# Fitting a Three-Helix Minibinder to a RimI-like Acetylase

The target is a bacterial enzyme resembling RimI, the acetylase that modifies ribosomal protein S18. The binder is an 89-residue minibinder.

Target sequence: MEIVVNNPSPGDIGWLISIHGKLYAEQFNFDSNFEIAIAKKVLTFLEAPHTFNRLWIASTDNKRVGSIAVSLQHDQTAFVNFLLVKTQYRGYEIARKLLDKVISHSKDNDLETLRLETYSCLESARKLYSKYGFEIYKKNEAVQKYGRTFQQEFRKKTL

Starting binder sequence: ESRMEERFGYWWYAFSPERRLRIIPQSVRWKSELYARRFRRAVRRASSPEELREALEQYRRNLRELREFIRDYYEDEQEQQQQQQQQQQ

Here is the predicted structure of the unmutated complex.
């Protein structure tokens, strides 16, 4: 299976929002407020352009299978967002390729710290982030959002 | 597909020309400081005249890339203005 990681093309923004909404509803029983929240986060990303910021789409056989984004923060750290791999293409290899792209990009631009937010119910993502050295530095317990209750984790990795 | 779309995403042209003009100086400042930091670090770490010369040459290459970035922006903006004028006629 050959995975290609590219800059986005027209239609990719809509796909990104749609696949997040669909996947989280199906796998984690999140309600429609999650899709709205993702749409708002995507709009924020699009409307705050910076030459560092990147969105990448992973494809195989011209099918979109995954996404990742990274944006520069005010404190000169890089924030990872929108990491997703479609269920039928699940594996550490696609998500690993996407994370490696962010890490390489951040190192190439002399950033020292990556940060991200995740949820306790996202067990596969949490395992991947731990394997990559993302350590919890802040945790909010009993967060009630999207029709669910979970722990919200903020993690960071030093490059 | 354009050089600006490759740098900022295909949604770049959803911004007004005035907004795009405000974004570019921030990007130039950030890149310039990045290149200057790399240069200062390379000079500090250089242990021979050859390593110092390489640091200088890399910094010159980086500054050329910055000038090309700026040129690409202005060329792209002129192409957009010409397209808009043709569409309005």
């Amino acid at each position: 299976m050959e995975i290609v990681v590219n800059n986005p093309s027209p239609g990719d923004i809509g796909w990104l929002i749609s696949i997040h909404g669909k996947l989280y509803a199906e796998q984690f029983n999140f309600d429609s407020n999650f899709e709205i929240a993702i749409a708002k986060k995507v709009l924020t990303f699009l409307e705050a352009p910076h030459t560092f910021n990147r969105l990448w789409i992973a494809s195989t056989d011209n099918k979109r299978v995954g996404s990742i984004a990274v944006s520069l923060q005010h404190d000169q750290t890089a924030f990872v967002n929108f990491l997703l791999v479609k269920t039928q293409y699940r594996g550490y290899e696609i998500a690993r390729k996407l994370l490696d792209k962010v890490i390489s990009h951040s190192k190439d631009n002399d950033l020292e710290t990556l940060r991200l937010e995740t949820y306790s119910c996202l067990e596969s993502a949490r395992k991947l982030y731990s394997k990559y050295g993302f350590e919890i530095y802040k945790k909010n317990e009993a967060v009630q959002k999207y029709g669910r209750t979970f722990q919200q984790e903020f993690r960071k990795k030093t490059l | 597909e354009s050089r600006m779309e490759e740098r900022f995403g295909y949604w770049w042209y959803a911004f007004s020309p005035e907004r795009r003009l405000r974004i570019i100086p921030q990007s130039v400042r950030w890149k310039s400081e990045l290149y200057a930091r790399r240069f200062r670090r390379a000079v500090r770490r250089a242990s021979s005249p050859e390593e110092l010369r390489e640091a200088l040459e890399q910094y010159r290459r980086n500054l050329r890339e910055l000038r090309e970035f700026i040129r690409d922006y202005y060329e792209d903006e002129q192409e957009q203005q010409q397209q808009q004028q043709q569409q309005q006629q």

The site on the target is a patchwork of loops, helix ends and strand residues. One part runs from Pro8 to Ile13, a loop rich in proline that leads into a helix. Beside it lie Phe45, Leu46 and Glu47 at a helix end, then the loop from Pro49 to Phe52, with Arg54, Leu72 and Gln76 on nearby strands. At the far edge sit Asp108, Asn109 and Asp110, which bring negative charge to an otherwise largely nonpolar surface.

The binder meets this surface with its first helix, the loop that follows, and its long second helix. The third helix lies mostly away from the target.

The structures and outcomes here are computed, not measured: each effect comes from comparing how a structure prediction model scores the interfaces. Whether any of these designs binds in reality is unknown.

## Lysine for Glu6, isoleucine for Tyr10, methionine for Trp30

The mutant with lysine in place of Glu6, isoleucine in place of Tyr10 and methionine in place of Trp30 is predicted to bind the target far less tightly than the best design so far, which is still the starting design. There, Glu6 on the first helix makes only marginal contact with the target's Asn7. Tyr10, in the loop, lies against Pro8, Ser9, Pro10 and Ile13, and its side chain hydrogen-bonds to the backbone of Ile13. Trp30, on the second helix, covers His50, Thr51, Phe52, Leu72 and Asn109. The mutant has no reliably predicted placement on the target, so its new contacts cannot be described. Two large aromatic side chains are lost together, which may explain the result, but the three effects cannot be separated. The starting design is kept.

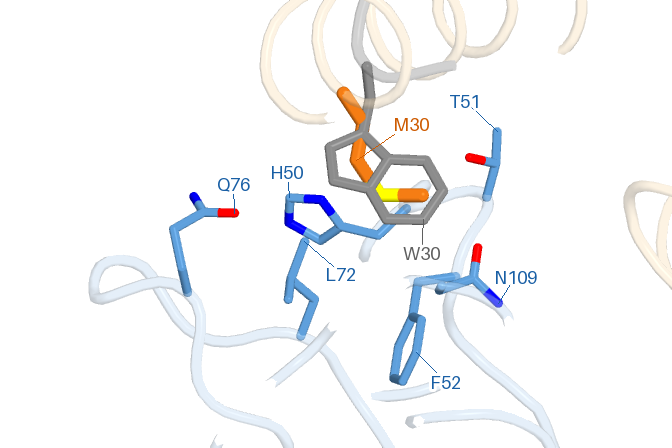
Methionine in place of the binder's Trp30, with target residues His50, Thr51, Phe52, Leu72, Gln76 and Asn109; the old side chain is gray, the new one orange and the target's residues blue. In every panel, a dashed line is a polar contact in that particular model; a bond that most other predictions lack is treated as absent in the text.

## Aspartate for Phe8

With aspartate in place of Phe8, the binder appears, in the model, to underperform the best design so far by a wide margin. Phe8 is on the first helix, where its ring rests on the target's His50 and Thr51. With aspartate there, the model no longer settles on a trustworthy pose. This is a single substitution, so the loss belongs to position 8. The probable reason is that a short, negatively charged side chain cannot replace the nonpolar contact the ring provided. The starting design is kept.

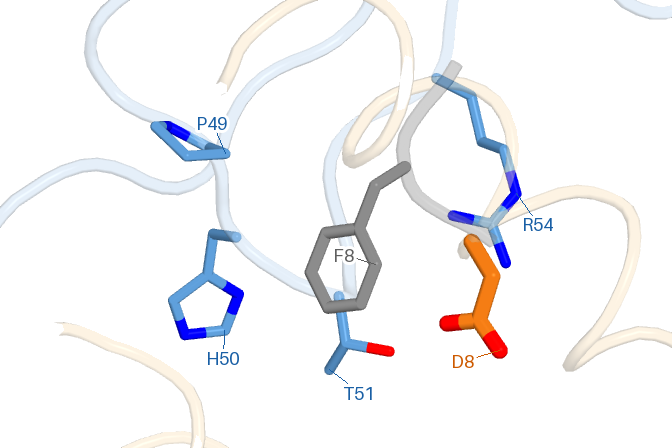
Aspartate in place of the binder's Phe8, laid onto the earlier design's pose, with target residues Pro49, His50, Thr51 and Arg54.

## Methionine for Glu1

Evaluated next is methionine in place of Glu1, and this mutant is predicted to bind more strongly than the best design so far. Glu1 sits in the flexible start of the chain and has no lasting contact with the target. Methionine gains only a marginal touch on the target's Pro8. A nonpolar side chain is a more natural neighbor for proline than a charged one, but so faint a contact does not fully account for the improvement. Met1 is carried forward, and every later mutant includes it.

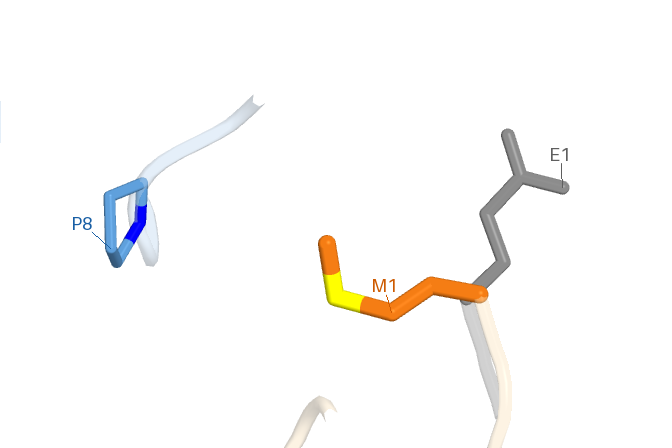
Methionine in place of the binder's Glu1, with target residue Pro8.

## Leucine for Glu6, phenylalanine for Tyr10, methionine for Gln26

Against the target, the mutant with leucine in place of Glu6, phenylalanine in place of Tyr10 and methionine in place of Gln26 is predicted to perform far worse than the best design so far. Glu6 barely reaches the target's Asn7, and Gln26, on the second helix, has no stable contact to lose. Tyr10 has the most at stake, with its contacts along Pro8 to Ile13 and its hydrogen bond to the backbone of Ile13. Phenylalanine keeps the ring but lacks the hydroxyl group, so it cannot make that side-chain bond. This may contribute, but the model gives no dependable pose, and the three substitutions were made together. The Met1 design is kept.

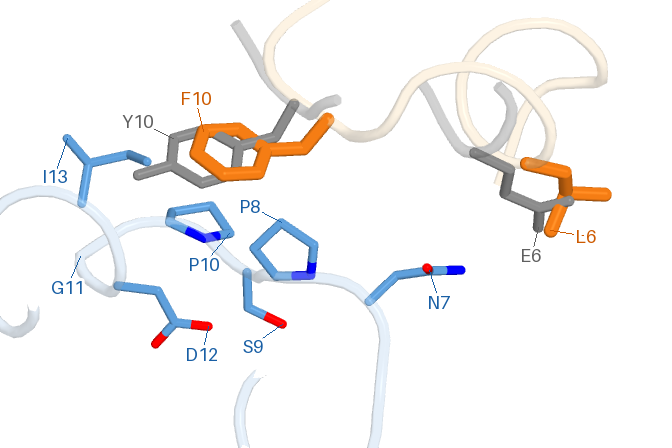
Phenylalanine in place of the binder's Tyr10 and leucine in place of Glu6, with target residues Asn7, Pro8, Ser9, Pro10, Gly11, Asp12 and Ile13.

## Tyrosine for Ile23, histidine for Lys31, tyrosine for Leu34

The mutant with tyrosine in place of Ile23, histidine in place of Lys31 and tyrosine in place of Leu34 is predicted to bind the target far less tightly than the best design so far. All three positions lie on the second helix. Ile23 nestles against the target's Pro49, Lys31 lies along Thr51, and Leu34 sits over Asn109 and Asp110. The mutant's placement is too uncertain to show what the new side chains do. Both tyrosines are larger than the residues they replace, and crowding is a plausible cause, though no single substitution can be blamed. The Met1 design is kept.

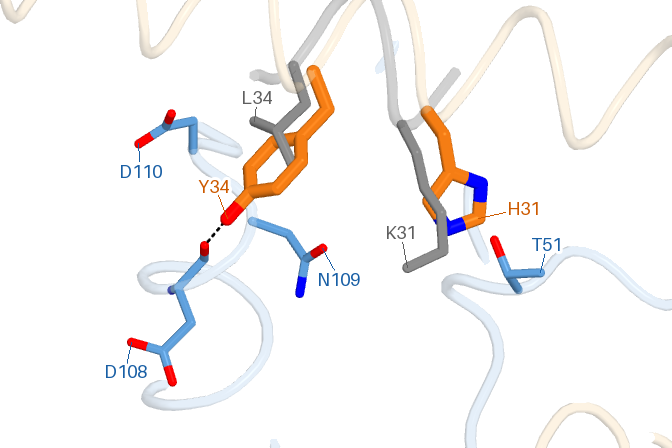
Tyrosine in place of the binder's Leu34 and histidine in place of Lys31, with target residues Thr51, Asp108, Asn109 and Asp110.

## Threonine for Trp11

With threonine in place of Trp11, the binder appears, in the model, to underperform the best design so far by a wide margin. Trp11, in the loop after the first helix, spans the target's Pro8, Ile13, Phe45, Leu46 and Leu55. Here the mutant's contacts can be read: threonine still meets Pro8, Ile13 and Leu46, but loses Phe45 and Leu55. The neighbors change too. Phe8 trades His50 for Arg54, Tyr10 loses its side-chain bond to the backbone of Ile13, and Trp30 loses Thr51. The likely reason is size, since threonine is too small to cover the nonpolar area that tryptophan fills. The Met1 design is kept.

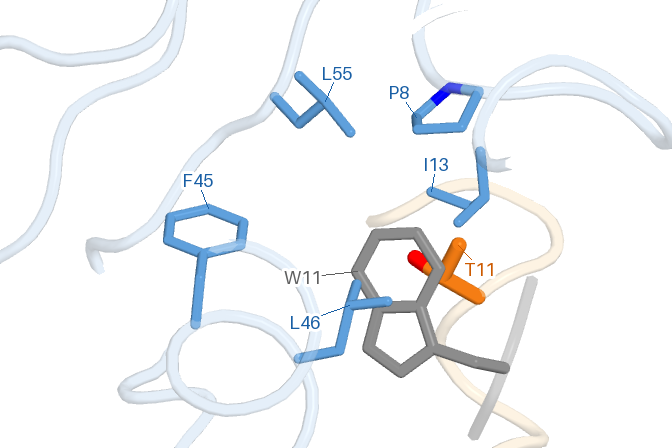
Threonine in place of the binder's Trp11, with target residues Pro8, Ile13, Phe45, Leu46 and Leu55.

## Methionine for Tyr10

Evaluated next is methionine in place of Tyr10, and this mutant is predicted to bind far more weakly than the best design so far. Tyr10 touches the target's Pro8, Ser9, Pro10 and Ile13 and hydrogen-bonds to the backbone of Ile13. Methionine keeps only Ser9 and Pro10, and nearby Trp11 loses its contact with Phe45. Methionine is nonpolar and flexible, but it has no hydroxyl group with which to make tyrosine's hydrogen bond, which probably accounts for part of the loss. The Met1 design is kept.

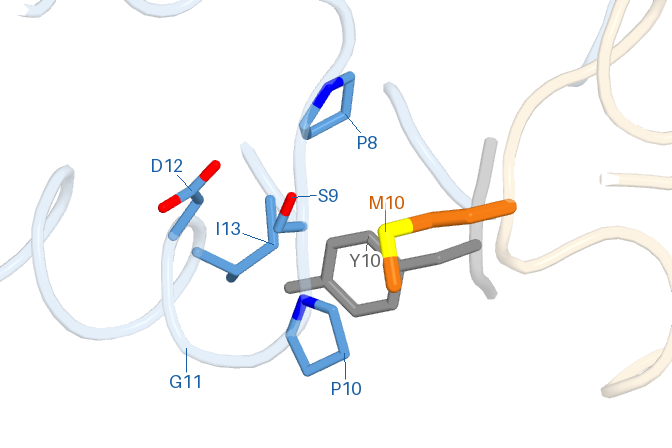
Methionine in place of the binder's Tyr10, with target residues Pro8, Ser9, Pro10, Gly11, Asp12 and Ile13.

## Glycine for Trp11, histidine for Ile23, phenylalanine for Ile24

Against the target, the mutant with glycine in place of Trp11, histidine in place of Ile23 and phenylalanine in place of Ile24 is predicted to perform far worse than the best design so far. Trp11 covers the nonpolar group from Pro8 to Leu55, Ile23 rests on Pro49, and Ile24 has no settled contact with the target. No credible pose emerges for the mutant. Glycine has no side chain with which to replace the tryptophan, which fits the poor result with threonine at the same position, but the histidine and phenylalanine may also contribute. The Met1 design is kept.

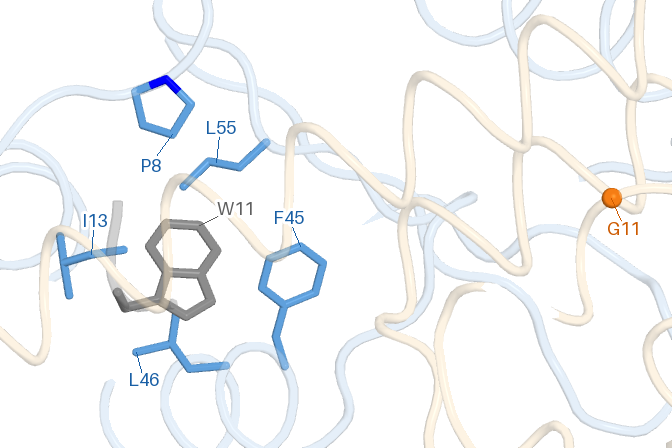
Glycine in place of the binder's Trp11, laid onto the earlier design's pose, with target residues Pro8, Ile13, Phe45, Leu46 and Leu55.

## Lysine for Phe8, methionine for Phe15, arginine for Lys31

The mutant with lysine in place of Phe8, methionine in place of Phe15 and arginine in place of Lys31 is predicted to bind the target far less tightly than the best design so far. Phe8 covers His50 and Thr51. Phe15, at the end of the loop, lies against Glu47 and Pro49, and Lys31 touches Thr51. The new arrangement cannot be predicted with confidence. Lysine puts a charge where a nonpolar ring had been, a change that may well be costly, but the share due to each substitution remains unknown. The Met1 design is kept.

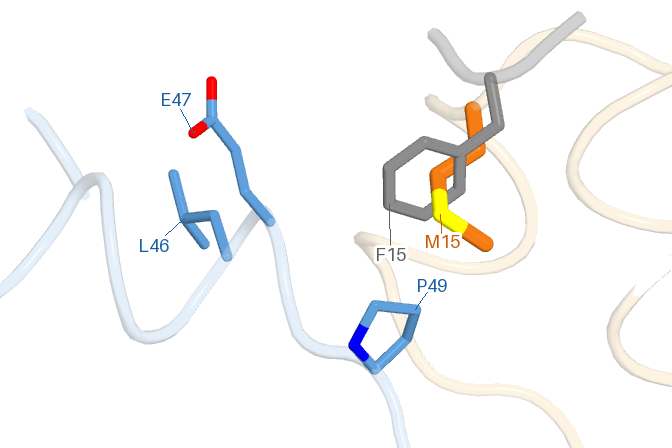
Methionine in place of the binder's Phe15, laid onto the earlier design's pose, with target residues Leu46, Glu47 and Pro49.

## Tyrosine for Phe8, phenylalanine for Ile23, asparagine for Leu34

With tyrosine in place of Phe8, phenylalanine in place of Ile23 and asparagine in place of Leu34, the binder appears, in the model, to underperform the best design so far by a wide margin. The original side chains meet His50 and Thr51, Pro49, and Asn109 and Asp110, respectively. The mutant has no firm pose, so its contacts offer no explanation. The changes are mixed: tyrosine adds a polar group, phenylalanine adds bulk, and asparagine gives up leucine's nonpolar character. Any of them could matter. The Met1 design is kept.

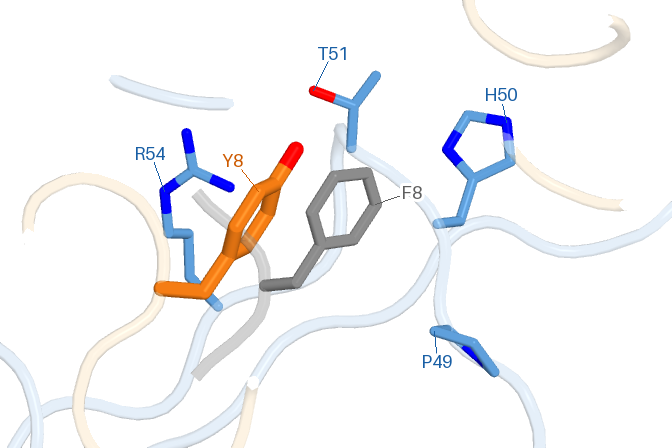
Tyrosine in place of the binder's Phe8, laid onto the earlier design's pose, with target residues Pro49, His50, Thr51 and Arg54.

## Methionine for Phe8, asparagine for Arg45, arginine for Gln81

Evaluated next is methionine in place of Phe8, asparagine in place of Arg45 and arginine in place of Gln81, and this mutant is predicted to bind more strongly than the best design so far. Phe8 touches His50 and Thr51; Met8 touches both and reaches Pro49 as well. Positions 45, on the second helix, and 81, on the third, have no stable target contact before or after. Elsewhere, the side chain of Trp11 gains a hydrogen bond to the backbone of Leu46, Trp12 reaches Pro49, and the side chain of Ser27 bonds to the backbone of Thr51. Methionine's flexible, nonpolar side chain may suit this surface, but the three substitutions arrived together and the gain cannot be assigned to one. All three are carried forward.

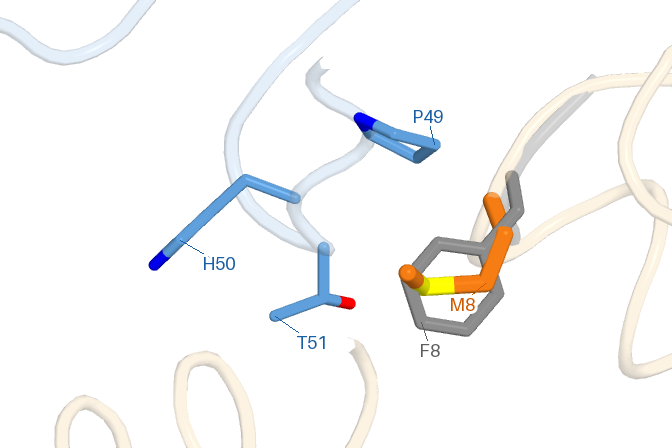
Methionine in place of the binder's Phe8, with target residues Pro49, His50 and Thr51.

## Histidine for Ile23

Against the target, the mutant with histidine in place of Ile23 is predicted to perform far worse than the best design so far, which now carries Met1, Met8, Asn45 and Arg81. Ile23 lies against the target's Pro49. With histidine, the model finds no pose it can support. As the only change, histidine is itself responsible for the predicted loss. Its polar ring is probably a poorer partner for proline than isoleucine's compact, nonpolar side chain. The Met8 design is kept.

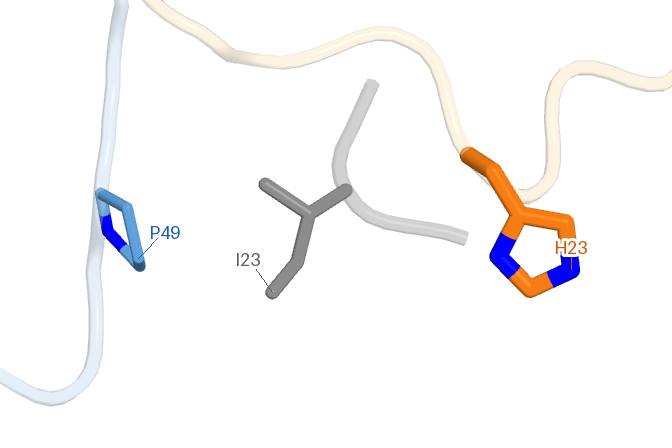
Histidine in place of the binder's Ile23, laid onto the earlier design's pose, with target residue Pro49.

## Proline for Phe15

The mutant with proline in place of Phe15 is predicted to bind the target far less tightly than the best design so far. Phe15 sits where the loop nears the second helix and lies against the target's Glu47 and Pro49. The mutant's position on the target is left unresolved. Proline lacks the aromatic ring and also restricts the backbone, and either could underlie the loss. The Met8 design is kept.

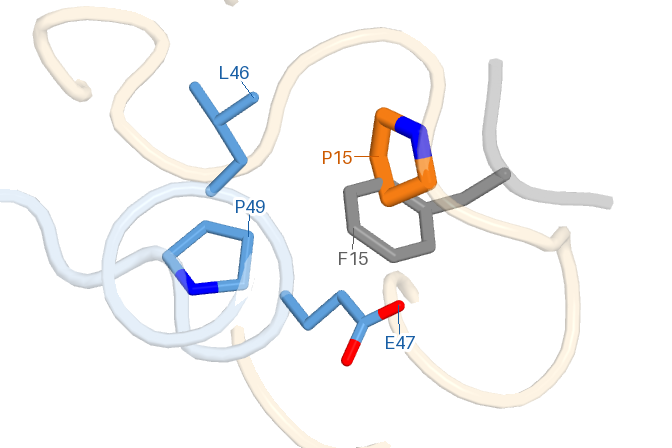
Proline in place of the binder's Phe15, laid onto the earlier design's pose, with target residues Leu46, Glu47 and Pro49.

## Histidine for Ile23, lysine for Arg38, glycine for Gln88

With histidine in place of Ile23, lysine in place of Arg38 and glycine in place of Gln88, the binder appears, in the model, to underperform the best design so far by a wide margin. Arg38, on the second helix, forms a salt bridge with the target's Asp110, and its side chain hydrogen-bonds to the backbone of Asp108. Gln88, near the chain's end, has no steady contact. The mutant yields no reliable pose. Histidine at position 23 is already predicted to be very costly alone, so this result says little about lysine, which keeps arginine's positive charge. The Met8 design is kept.

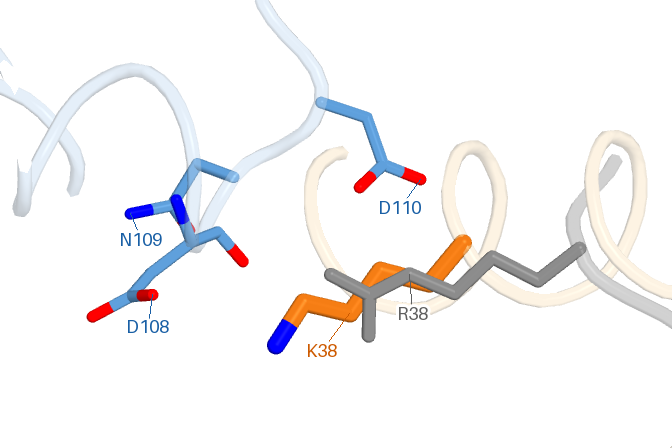
Lysine in place of the binder's Arg38, laid onto the earlier design's pose, with target residues Asp108, Asn109 and Asp110.

## Tyrosine for Arg7

Evaluated next is tyrosine in place of Arg7, and this mutant is predicted to bind far more weakly than the best design so far. Arg7, on the first helix, has only slight contact with the target's His50, Thr51 and Arg54. In the mutant the binder shifts on the surface. The backbone of Tyr7 bonds to Thr51, the backbone of Glu6 bonds to Arg54, Ile23 reaches His50, and the side chain of Gln26 bonds to the backbone of Thr51. Met8, however, loses Pro49, His50 and Thr51 altogether. The loss of that nonpolar contact may outweigh the new hydrogen bonds. The Met8 design is kept.

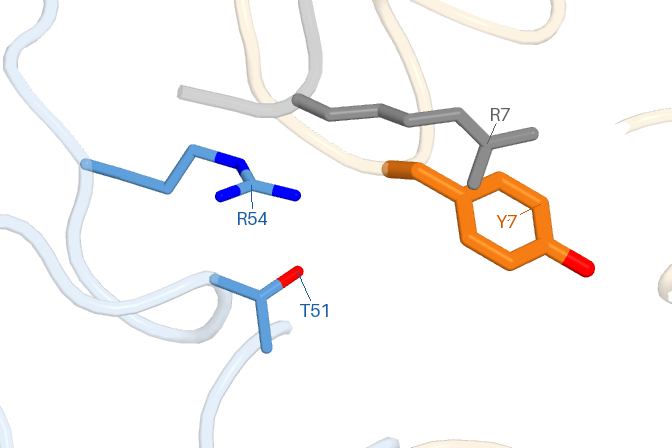
Tyrosine in place of the binder's Arg7, with target residues Thr51 and Arg54.

## Methionine for Tyr10, now beside Met8

Against the target, the mutant with methionine in place of Tyr10 is predicted to perform worse than the best design so far, though not by the wide margin seen before Met8, Asn45 and Arg81 were present. Methionine keeps Pro8, Ser9 and Pro10 but loses Ile13, both the contact and the hydrogen bond to its backbone. Trp11 gives up Phe45 and its bond to the backbone of Leu46 while gaining Leu55, and Phe69 on the third helix leaves Thr51. New hydrogen bonds from the backbone of Arg7 to Thr51 and from Trp30 to Gln76 do not make up the difference. The missing hydroxyl group again offers a reasonable partial explanation. The Met8 design is kept.

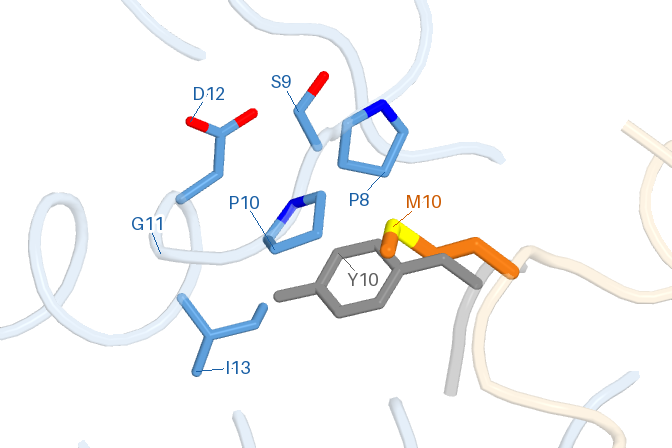
Methionine in place of the binder's Tyr10, with target residues Pro8, Ser9, Pro10, Gly11, Asp12 and Ile13.

## The design that emerges

The overall best is the design with Met1, Met8, Asn45 and Arg81, predicted to bind far more strongly than the starting design.

Final binder sequence: MSRMEERMGYWWYAFSPERRLRIIPQSVRWKSELYARRFRRAVRNASSPEELREALEQYRRNLRELREFIRDYYEDEQEQRQQQQQQQQ

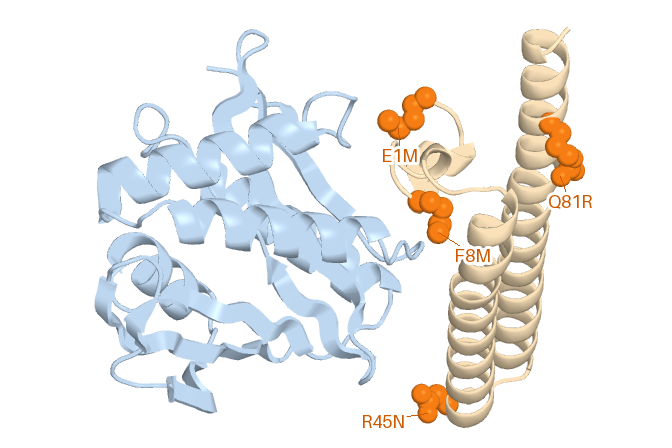
The whole final complex, with the target pale blue, the binder pale orange, and the side chains that differ from the start, Met1, Met8, Asn45 and Arg81, as orange spheres.

## What this target wants from a binder

The predictions favor a broad nonpolar face with a few well-placed polar contacts. In the binder's loop, position 11 calls for a large aromatic side chain: tryptophan covers the target's Pro8, Ile13, Phe45 and Leu46, and threonine alone is far worse. Position 10 favors tyrosine, which combines contact along the proline-rich loop with a hydrogen bond to the backbone of Ile13. Methionine is worse there in both backgrounds. Position 15 favors phenylalanine over proline; methionine there was tried only in company.

On the helices, position 23 favors compact, nonpolar isoleucine against Pro49, and histidine is clearly disfavored. Position 8 also needs a nonpolar side chain. Aspartate fails alone, while methionine belongs to the best design, though its own share of the gain is unproven. Arg7 is best left alone, since tyrosine there is predicted to disturb the placement of Met8.

Other positions carry more doubt. Trp30 and Leu34 make substantial contacts, but were changed only alongside other residues. Arg38 and Arg41 place positive charge opposite Asp110, a sensible match that no mutant tests cleanly. Met1 helps in the predictions for reasons its faint contact does not fully explain.

What the predictions advise against is charge at position 8, a small side chain at position 11, and the loss of tyrosine's hydroxyl group at position 10.